Designing a nanobody against NapD

The target is the chaperone NapD from Alphaproteobacteria.

Target sequence: MAENALWHVSSAVIVTRPEHTQAIVPRIEDIEGVEIHGHDHGKIVVVIEGPTTGALGSALTSISLLDGVLAANMVFEQVTEEKHAEEPIPDTA

Starting nanobody: QVQLQESGGGLVQAGGSLRLSCAVSGITSSIAMVYWYRQAPGKQRELVAIILEDGTPFYADSAKGRFTISRDNTKNTVYLQMDNLKPEDTAVYYCNAIVDRRQYWGQGTQVTVSS

Predicted complex (target, then binder):
């Protein structure tokens, strides 16, 4: 019985070679379910969301394989009923 | 238990400055990331700034050039320095701290900018 639709959200910090950050940004933007919240030399903050934990994992793996990506570090993960918002926000109930 | 306290809000004239603080207590791990958000009455919450564990900052377009986020790891406190404040900056400001893969929120601090 899978009656409740779950929505998975994770935030990650992507560590890149500083000279590669700008080239990596558009490649990340092409990945379904990923939003960039900030980027500077060597760091990109993303939020990844999707219908399953596997979708989040696949997106993170795709990012980690991009040329110039040194690490993709998940910062938090959250599961909610139905998609509520695209970013980490207070629970206002 | 983990507690998060925002402070530093208040009433200020346009063009003025305020420094908000987000102090986190009751933790044994470092703060991985802090988001500052704001929400004005009748509007959706919006991102203002982010600071990473190593101090790397990011800013929303509305904040660039006017706001500065910083952190003091010895006090487990993150600051948002807000300069050249405008009436449209009026909002309740919230910090969201991520520690040990969990999110923590404060109750918010009111910033009111008069024209």

Every structure and effect described here comes from a computed prediction of how the two proteins meet, not from measurement.

What happens if the nanobody takes I50N and F58Y, both in CDR2? The pair is predicted to impair binding severely. In the starting design, our first template, I50 rests against the target's H37, while F58 covers its G38, H39, D40, K43 and V45. The variant cannot be placed reliably on NapD. Both substitutions add polar groups, which may be costly to bury here.

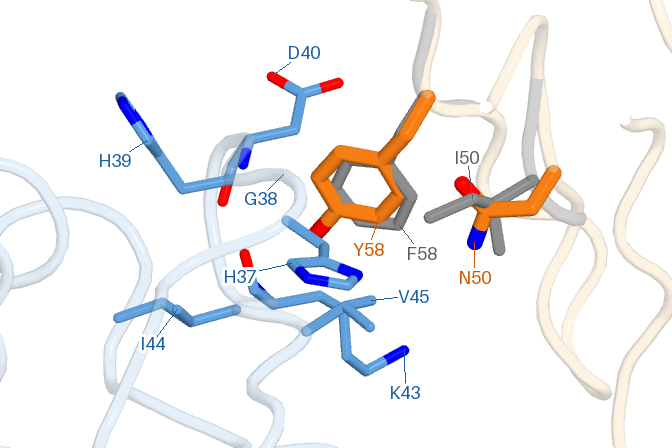
F58Y and I50N laid onto the template's pose, with old side chains gray, new ones orange, and target residues including H37, H39 and V45 blue. The close-ups each come from a single predicted structure, whose polar contacts are dashed; only those that persist from model to model count as bonds in the text.

How do two tyrosines in CDR3 fare, I98Y and Q103Y? They come out behind in the prediction. The template's I98 lies against V75 and F76 of NapD, and its Q103 touches that same F76 and hydrogen bonds to target Q78. Two bulky rings may crowd this patch, though no dependable pose emerges to show it.

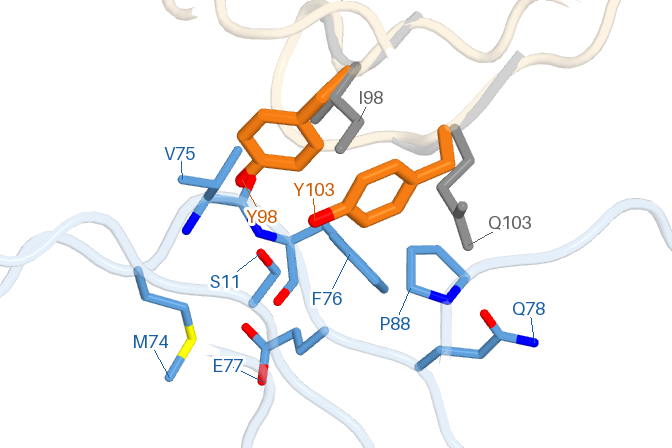
Q103Y and I98Y overlaid on the template's pose, near target V75, F76 and Q78.

What about T56S in CDR2, with I98L and R101L in CDR3? This step is predicted to be strongly deleterious. In the template, T56 only grazes the target's K43, whereas I98 and R101 both meet its V75. The variant finds no convincing placement. Reshaping two neighbours of one valine could be the trouble, but the three effects cannot be separated.

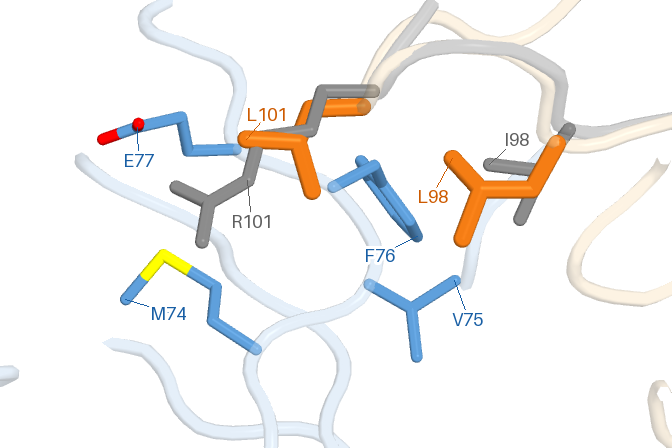
R101L and I98L set on the template's pose, beside target M74, V75 and F76.

Do F58I and Q103L make a difference? Together they are predicted to be neutral, so the template stays. The smaller I58 keeps only target G38 and H39, and L103 trades F76 and the Q78 hydrogen bond for the target's I89 and P90. Meanwhile the nanobody's Y35 gains a hydrogen bond to target S11, and both Y35 and I50 reach target V45. The gains plausibly offset the losses.

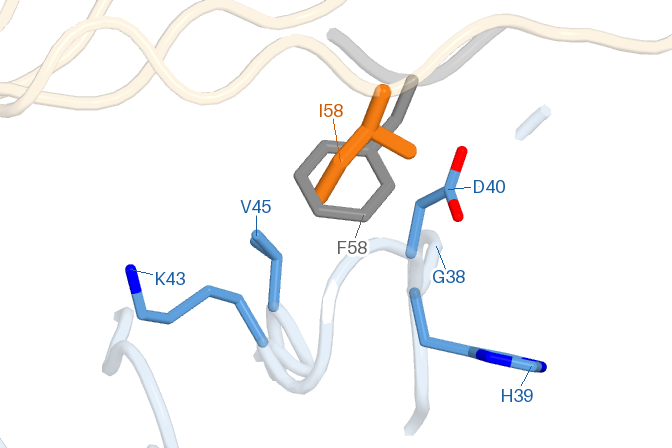
F58I with target G38, H39, D40, K43 and V45.

Where do L52N and R101Y lead? The variant falls far behind in the prediction, with no trustworthy pose. The template's L52, in CDR2, sits against V13 and K43 of NapD, and R101 against its V75. Asparagine is a poor chemical match for a valine and the hydrocarbon stem of a lysine, although the new tyrosine may share the blame.

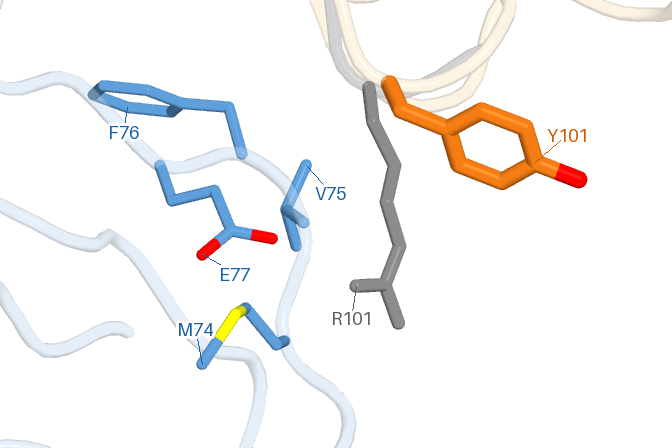
R101Y laid onto the template's pose, near target M74, V75, F76 and E77.

What if CDR2 takes D54Q, T56I and F58G at once? Predicted binding is greatly impaired, and the variant's position is uncertain. The template's D54 forms a salt bridge with target K43, which uncharged glutamine cannot reproduce. Glycine at 58 removes the ring that spans the target's G38 to D40, K43 and V45. Either loss could outweigh the substitution of the lightly engaged T56.

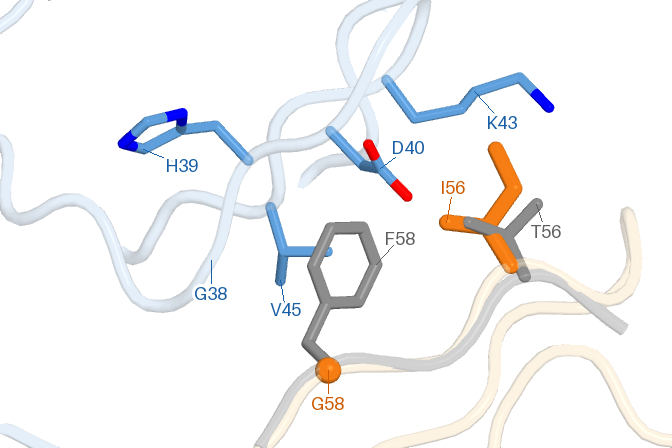
F58G and T56I overlaid on the template's pose, by target H39, D40, K43 and V45.

How does Y35L, in CDR1, do alongside Q103L? The combination is predicted to be deleterious, and yields no reliable complex. Leucine side chains can supply neither the hydrogen bond from Y35 to target H37 nor that from Q103 to target Q78. Since Q103L is tolerated beside F58I, suspicion leans toward Y35L, without proof.

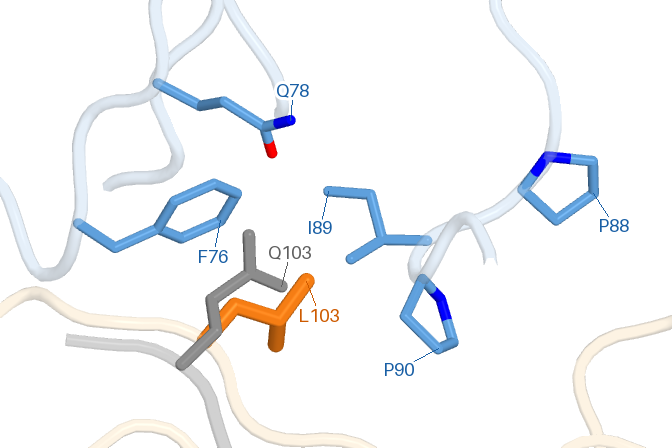
Q103L with target F76, Q78, P88, I89 and P90.

And what of F58P with I98F? This pair is predicted to improve binding and becomes the template. P58 covers less of NapD than phenylalanine does, retaining H39 and V45, but its backbone now hydrogen bonds to the backbone of H39. F98 keeps target F76, a suitable aromatic partner, and lets go of V75. The nanobody's A32 replaces M33 against that valine, and T56 settles against target D40. The benefit may come from either substitution or from this wider adjustment.

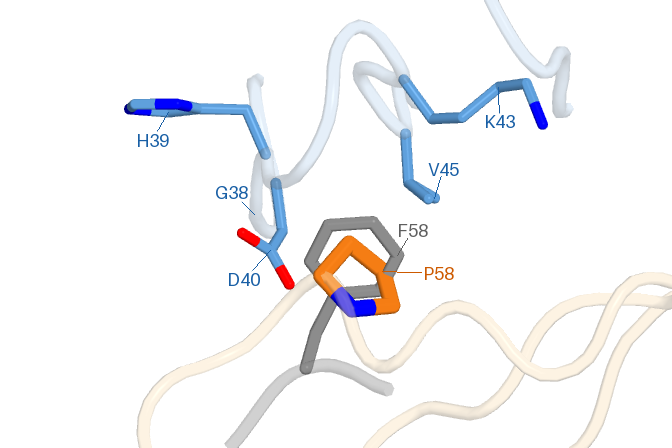
F58P with target G38, H39, D40, K43 and V45.

What do T56I and R101F do to this template? They come out far behind in the prediction. Beforehand, T56 contacts the target's D40 and K43, and R101 leans on its M74. Afterwards there is no dependable pose to inspect. Removing a hydroxyl beside two charged residues might be costly, but the contacts do not settle the cause.

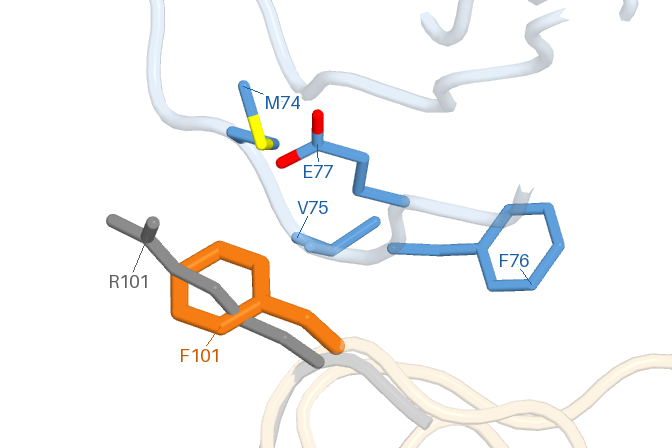
R101F set on the template's pose, beside target M74, V75, F76 and E77.

How about two leucines, Y35L and R101L? They are predicted to be strongly deleterious, leaving the binding arrangement unresolved. The template's Y35 offers target H37 both a ring to rest on and a hydrogen bond, while R101 reaches target M74. This is another setback involving Y35L, now with a different partner, which suggests that the tyrosine matters.

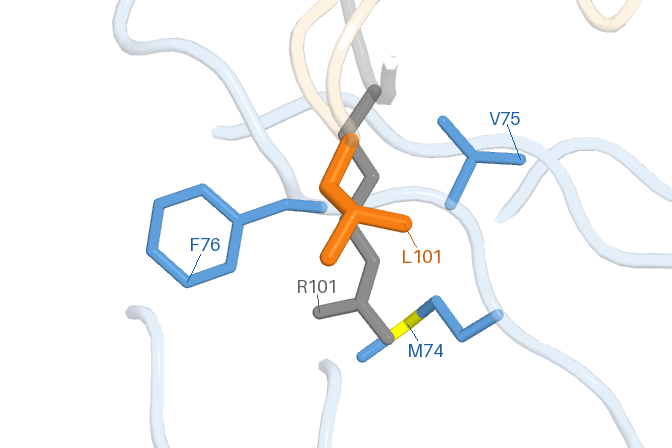
R101L with target M74, V75 and F76.

What follows from L52I and Y59V in CDR2? The prediction is for severely impaired binding, with no clear placement. L52 fits among the target's V13, K43 and V45, while Y59 merely brushes its H37. Isoleucine is as greasy as leucine but branches nearer the backbone, so shape may count here. Alternatively, Y59 may support the nanobody's own structure.

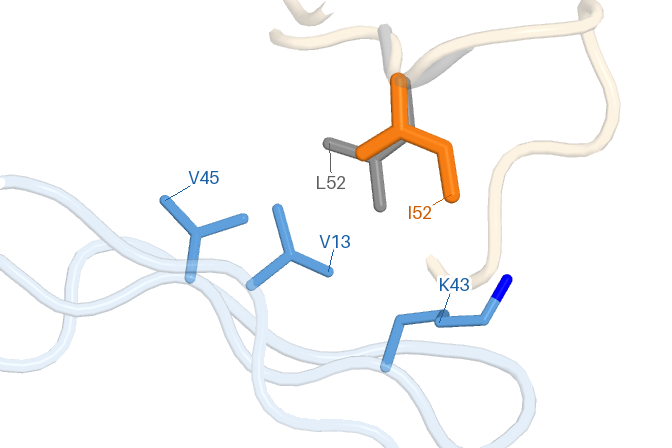
L52I laid onto the template's pose, among target V13, K43 and V45.

What is the effect of P57G, P58M and R101F together? The variant comes out ahead in the prediction, and all three enter the template. M58 gives up the backbone hydrogen bond, but its long, flexible side chain adds target G38 and K43 to H39 and V45. G57, like the proline before it, hardly meets target D40 and may simply let the backbone adjust. The nanobody's I50 gains target V45, while T56 eases off K43.

In CDR3, F101 covers the target's V75 as well as M74, a sensible hydrophobic match. Since R101F also belongs to an earlier losing pair, its value may depend on its company.

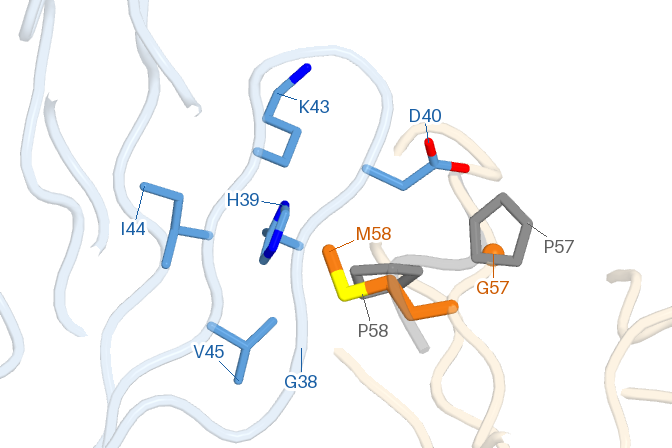
P58M and P57G with target G38, H39, D40, K43, I44 and V45.

Do G57K and N96L shift the balance? They are predicted to be neutral and are not kept. K57 only skims target D40, so the opposite charges form no salt bridge. In CDR3, L96 loses the faint touch that N96 has with target P88, and elsewhere T56 regains target K43. Both substituted positions seem peripheral to the interface.

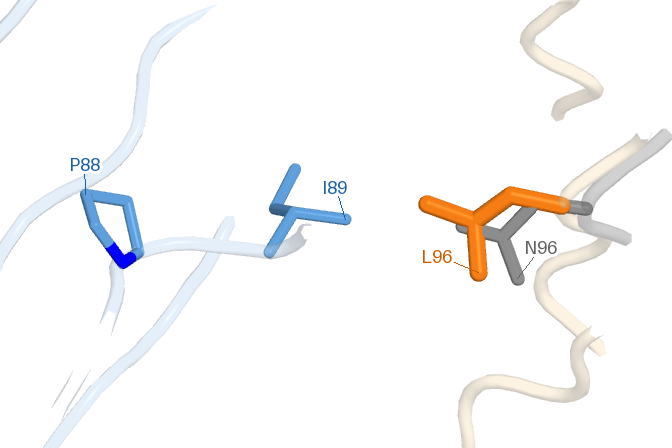
N96L with target P88 and I89.

What comes of S30P in CDR1, paired with T56I? This step is predicted to be beneficial and gives the new template. Where T56 only grazes the target's D40 and K43, I56 lies against its H41, whose ring can accommodate a hydrophobic neighbour. Position 30 has no lasting target contact as either residue, though proline might stiffen its loop. Neither substitution can claim the credit alone, and the earlier losing steps containing T56I suggest that context matters.

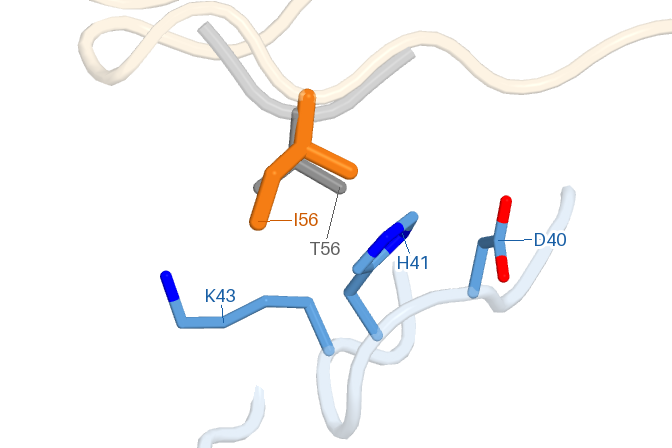
T56I with target D40, H41 and K43.

What if two side chains are trimmed, by Y35F and L52V? The result lands far behind the template in the prediction. F35 lacks only a hydroxyl, yet both the hydrogen bond and the ring contact with target H37 disappear. The shorter V52 scarcely reaches target V13 and V45, where leucine sits firmly against V13 and K43. The nanobody's I56 picks up K43, apparently too little compensation.

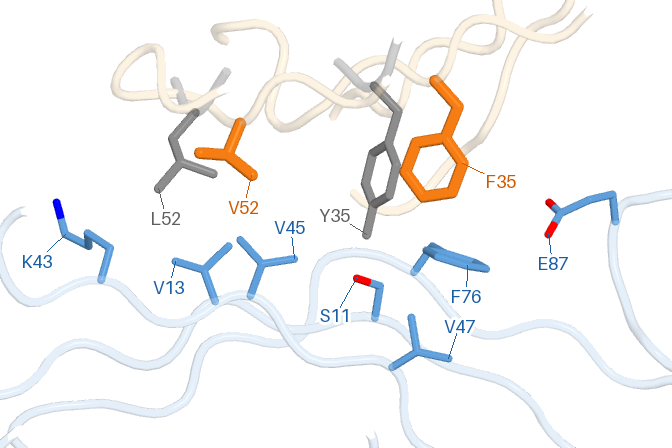
Y35F and L52V with target residues including S11, V13, K43 and V45.

How do L52S, D54M and F98L fare? They are predicted to impair binding greatly, and no credible pose results. Serine offers little surface for the target's V13 and K43, methionine has no charge to pair with K43, and leucine removes the aromatic partner of target F76. Any of these could contribute.

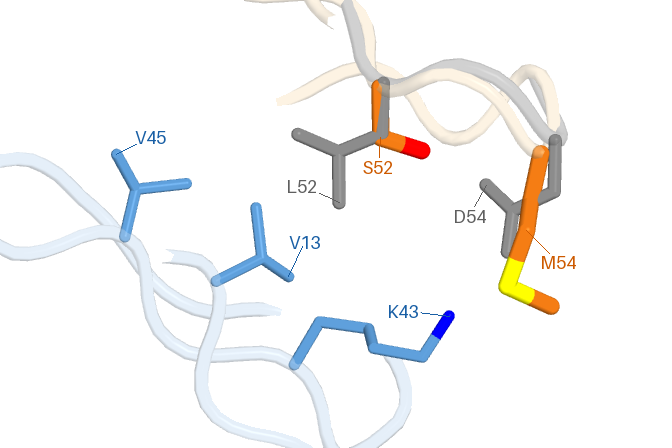
L52S and D54M overlaid on the template's pose, by target V13, K43 and V45.

What happens with two added rings, I50F and G57Y? The pair is predicted to be strongly deleterious, so the template stands. I50 fits against the target's H37 and V45, where phenylalanine may be too large. G57 hardly touches target D40, but tyrosine could restrict a backbone that benefits from glycine's freedom. Without a reliable pose, both ideas remain inferences.

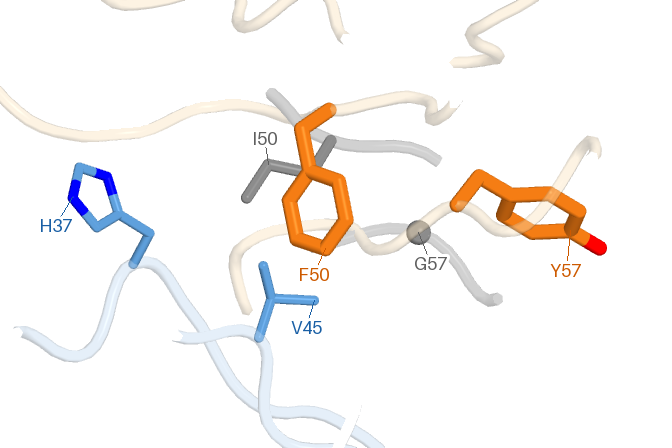
I50F and G57Y with target H37 and V45.

The best design overall carries S30P, T56I, P57G, F58M, I98F and R101F relative to the start. It comes out far ahead of the starting nanobody in the prediction, with moderate confidence in its modelled interface.

Final sequence: QVQLQESGGGLVQAGGSLRLSCAVSGITSPIAMVYWYRQAPGKQRELVAIILEDGIGMYADSAKGRFTISRDNTKNTVYLQMDNLKPEDTAVYYCNAFVDFRQYWGQGTQVTVSS

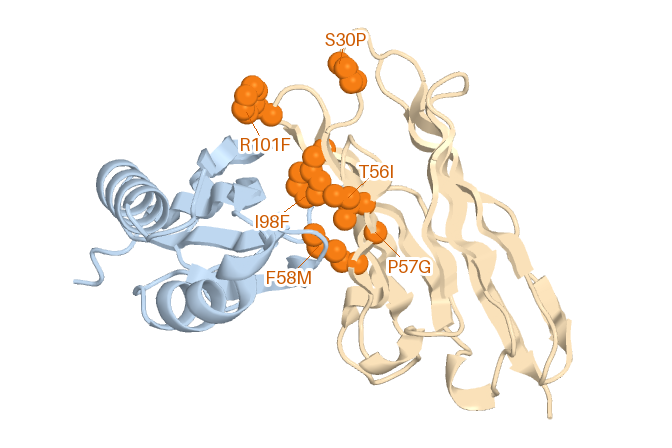
The whole final complex, with NapD pale blue, the nanobody pale orange, and side chains that differ from the start as orange spheres.

So what does NapD want from a binder? The predictions favor fitted hydrophobic side chains across its strands. On one patch, the nanobody's M33, I50 and M58 gather around target V45, L52 meets target V13 and K43, and I56 reaches the target's loop residue H41. On the other, small A32 and aromatic F98 and F101 cover the target's M74, V75 and F76. Polar partners complete the fit: tyrosine at 35 for target H37, aspartate at 54 for target K43, and, apparently less strictly, glutamine at 103 for target Q78.

The predictions disfavor every tested combination that replaces the nanobody's Y35, I50, L52 or D54, even with a close chemical relative. Position 58 accepts several nonpolar shapes, while glycine and tyrosine there appear only in losing variants. Because the substitutions always come in groups, these preferences are best read as favoring combinations, with each side chain judged among its neighbours.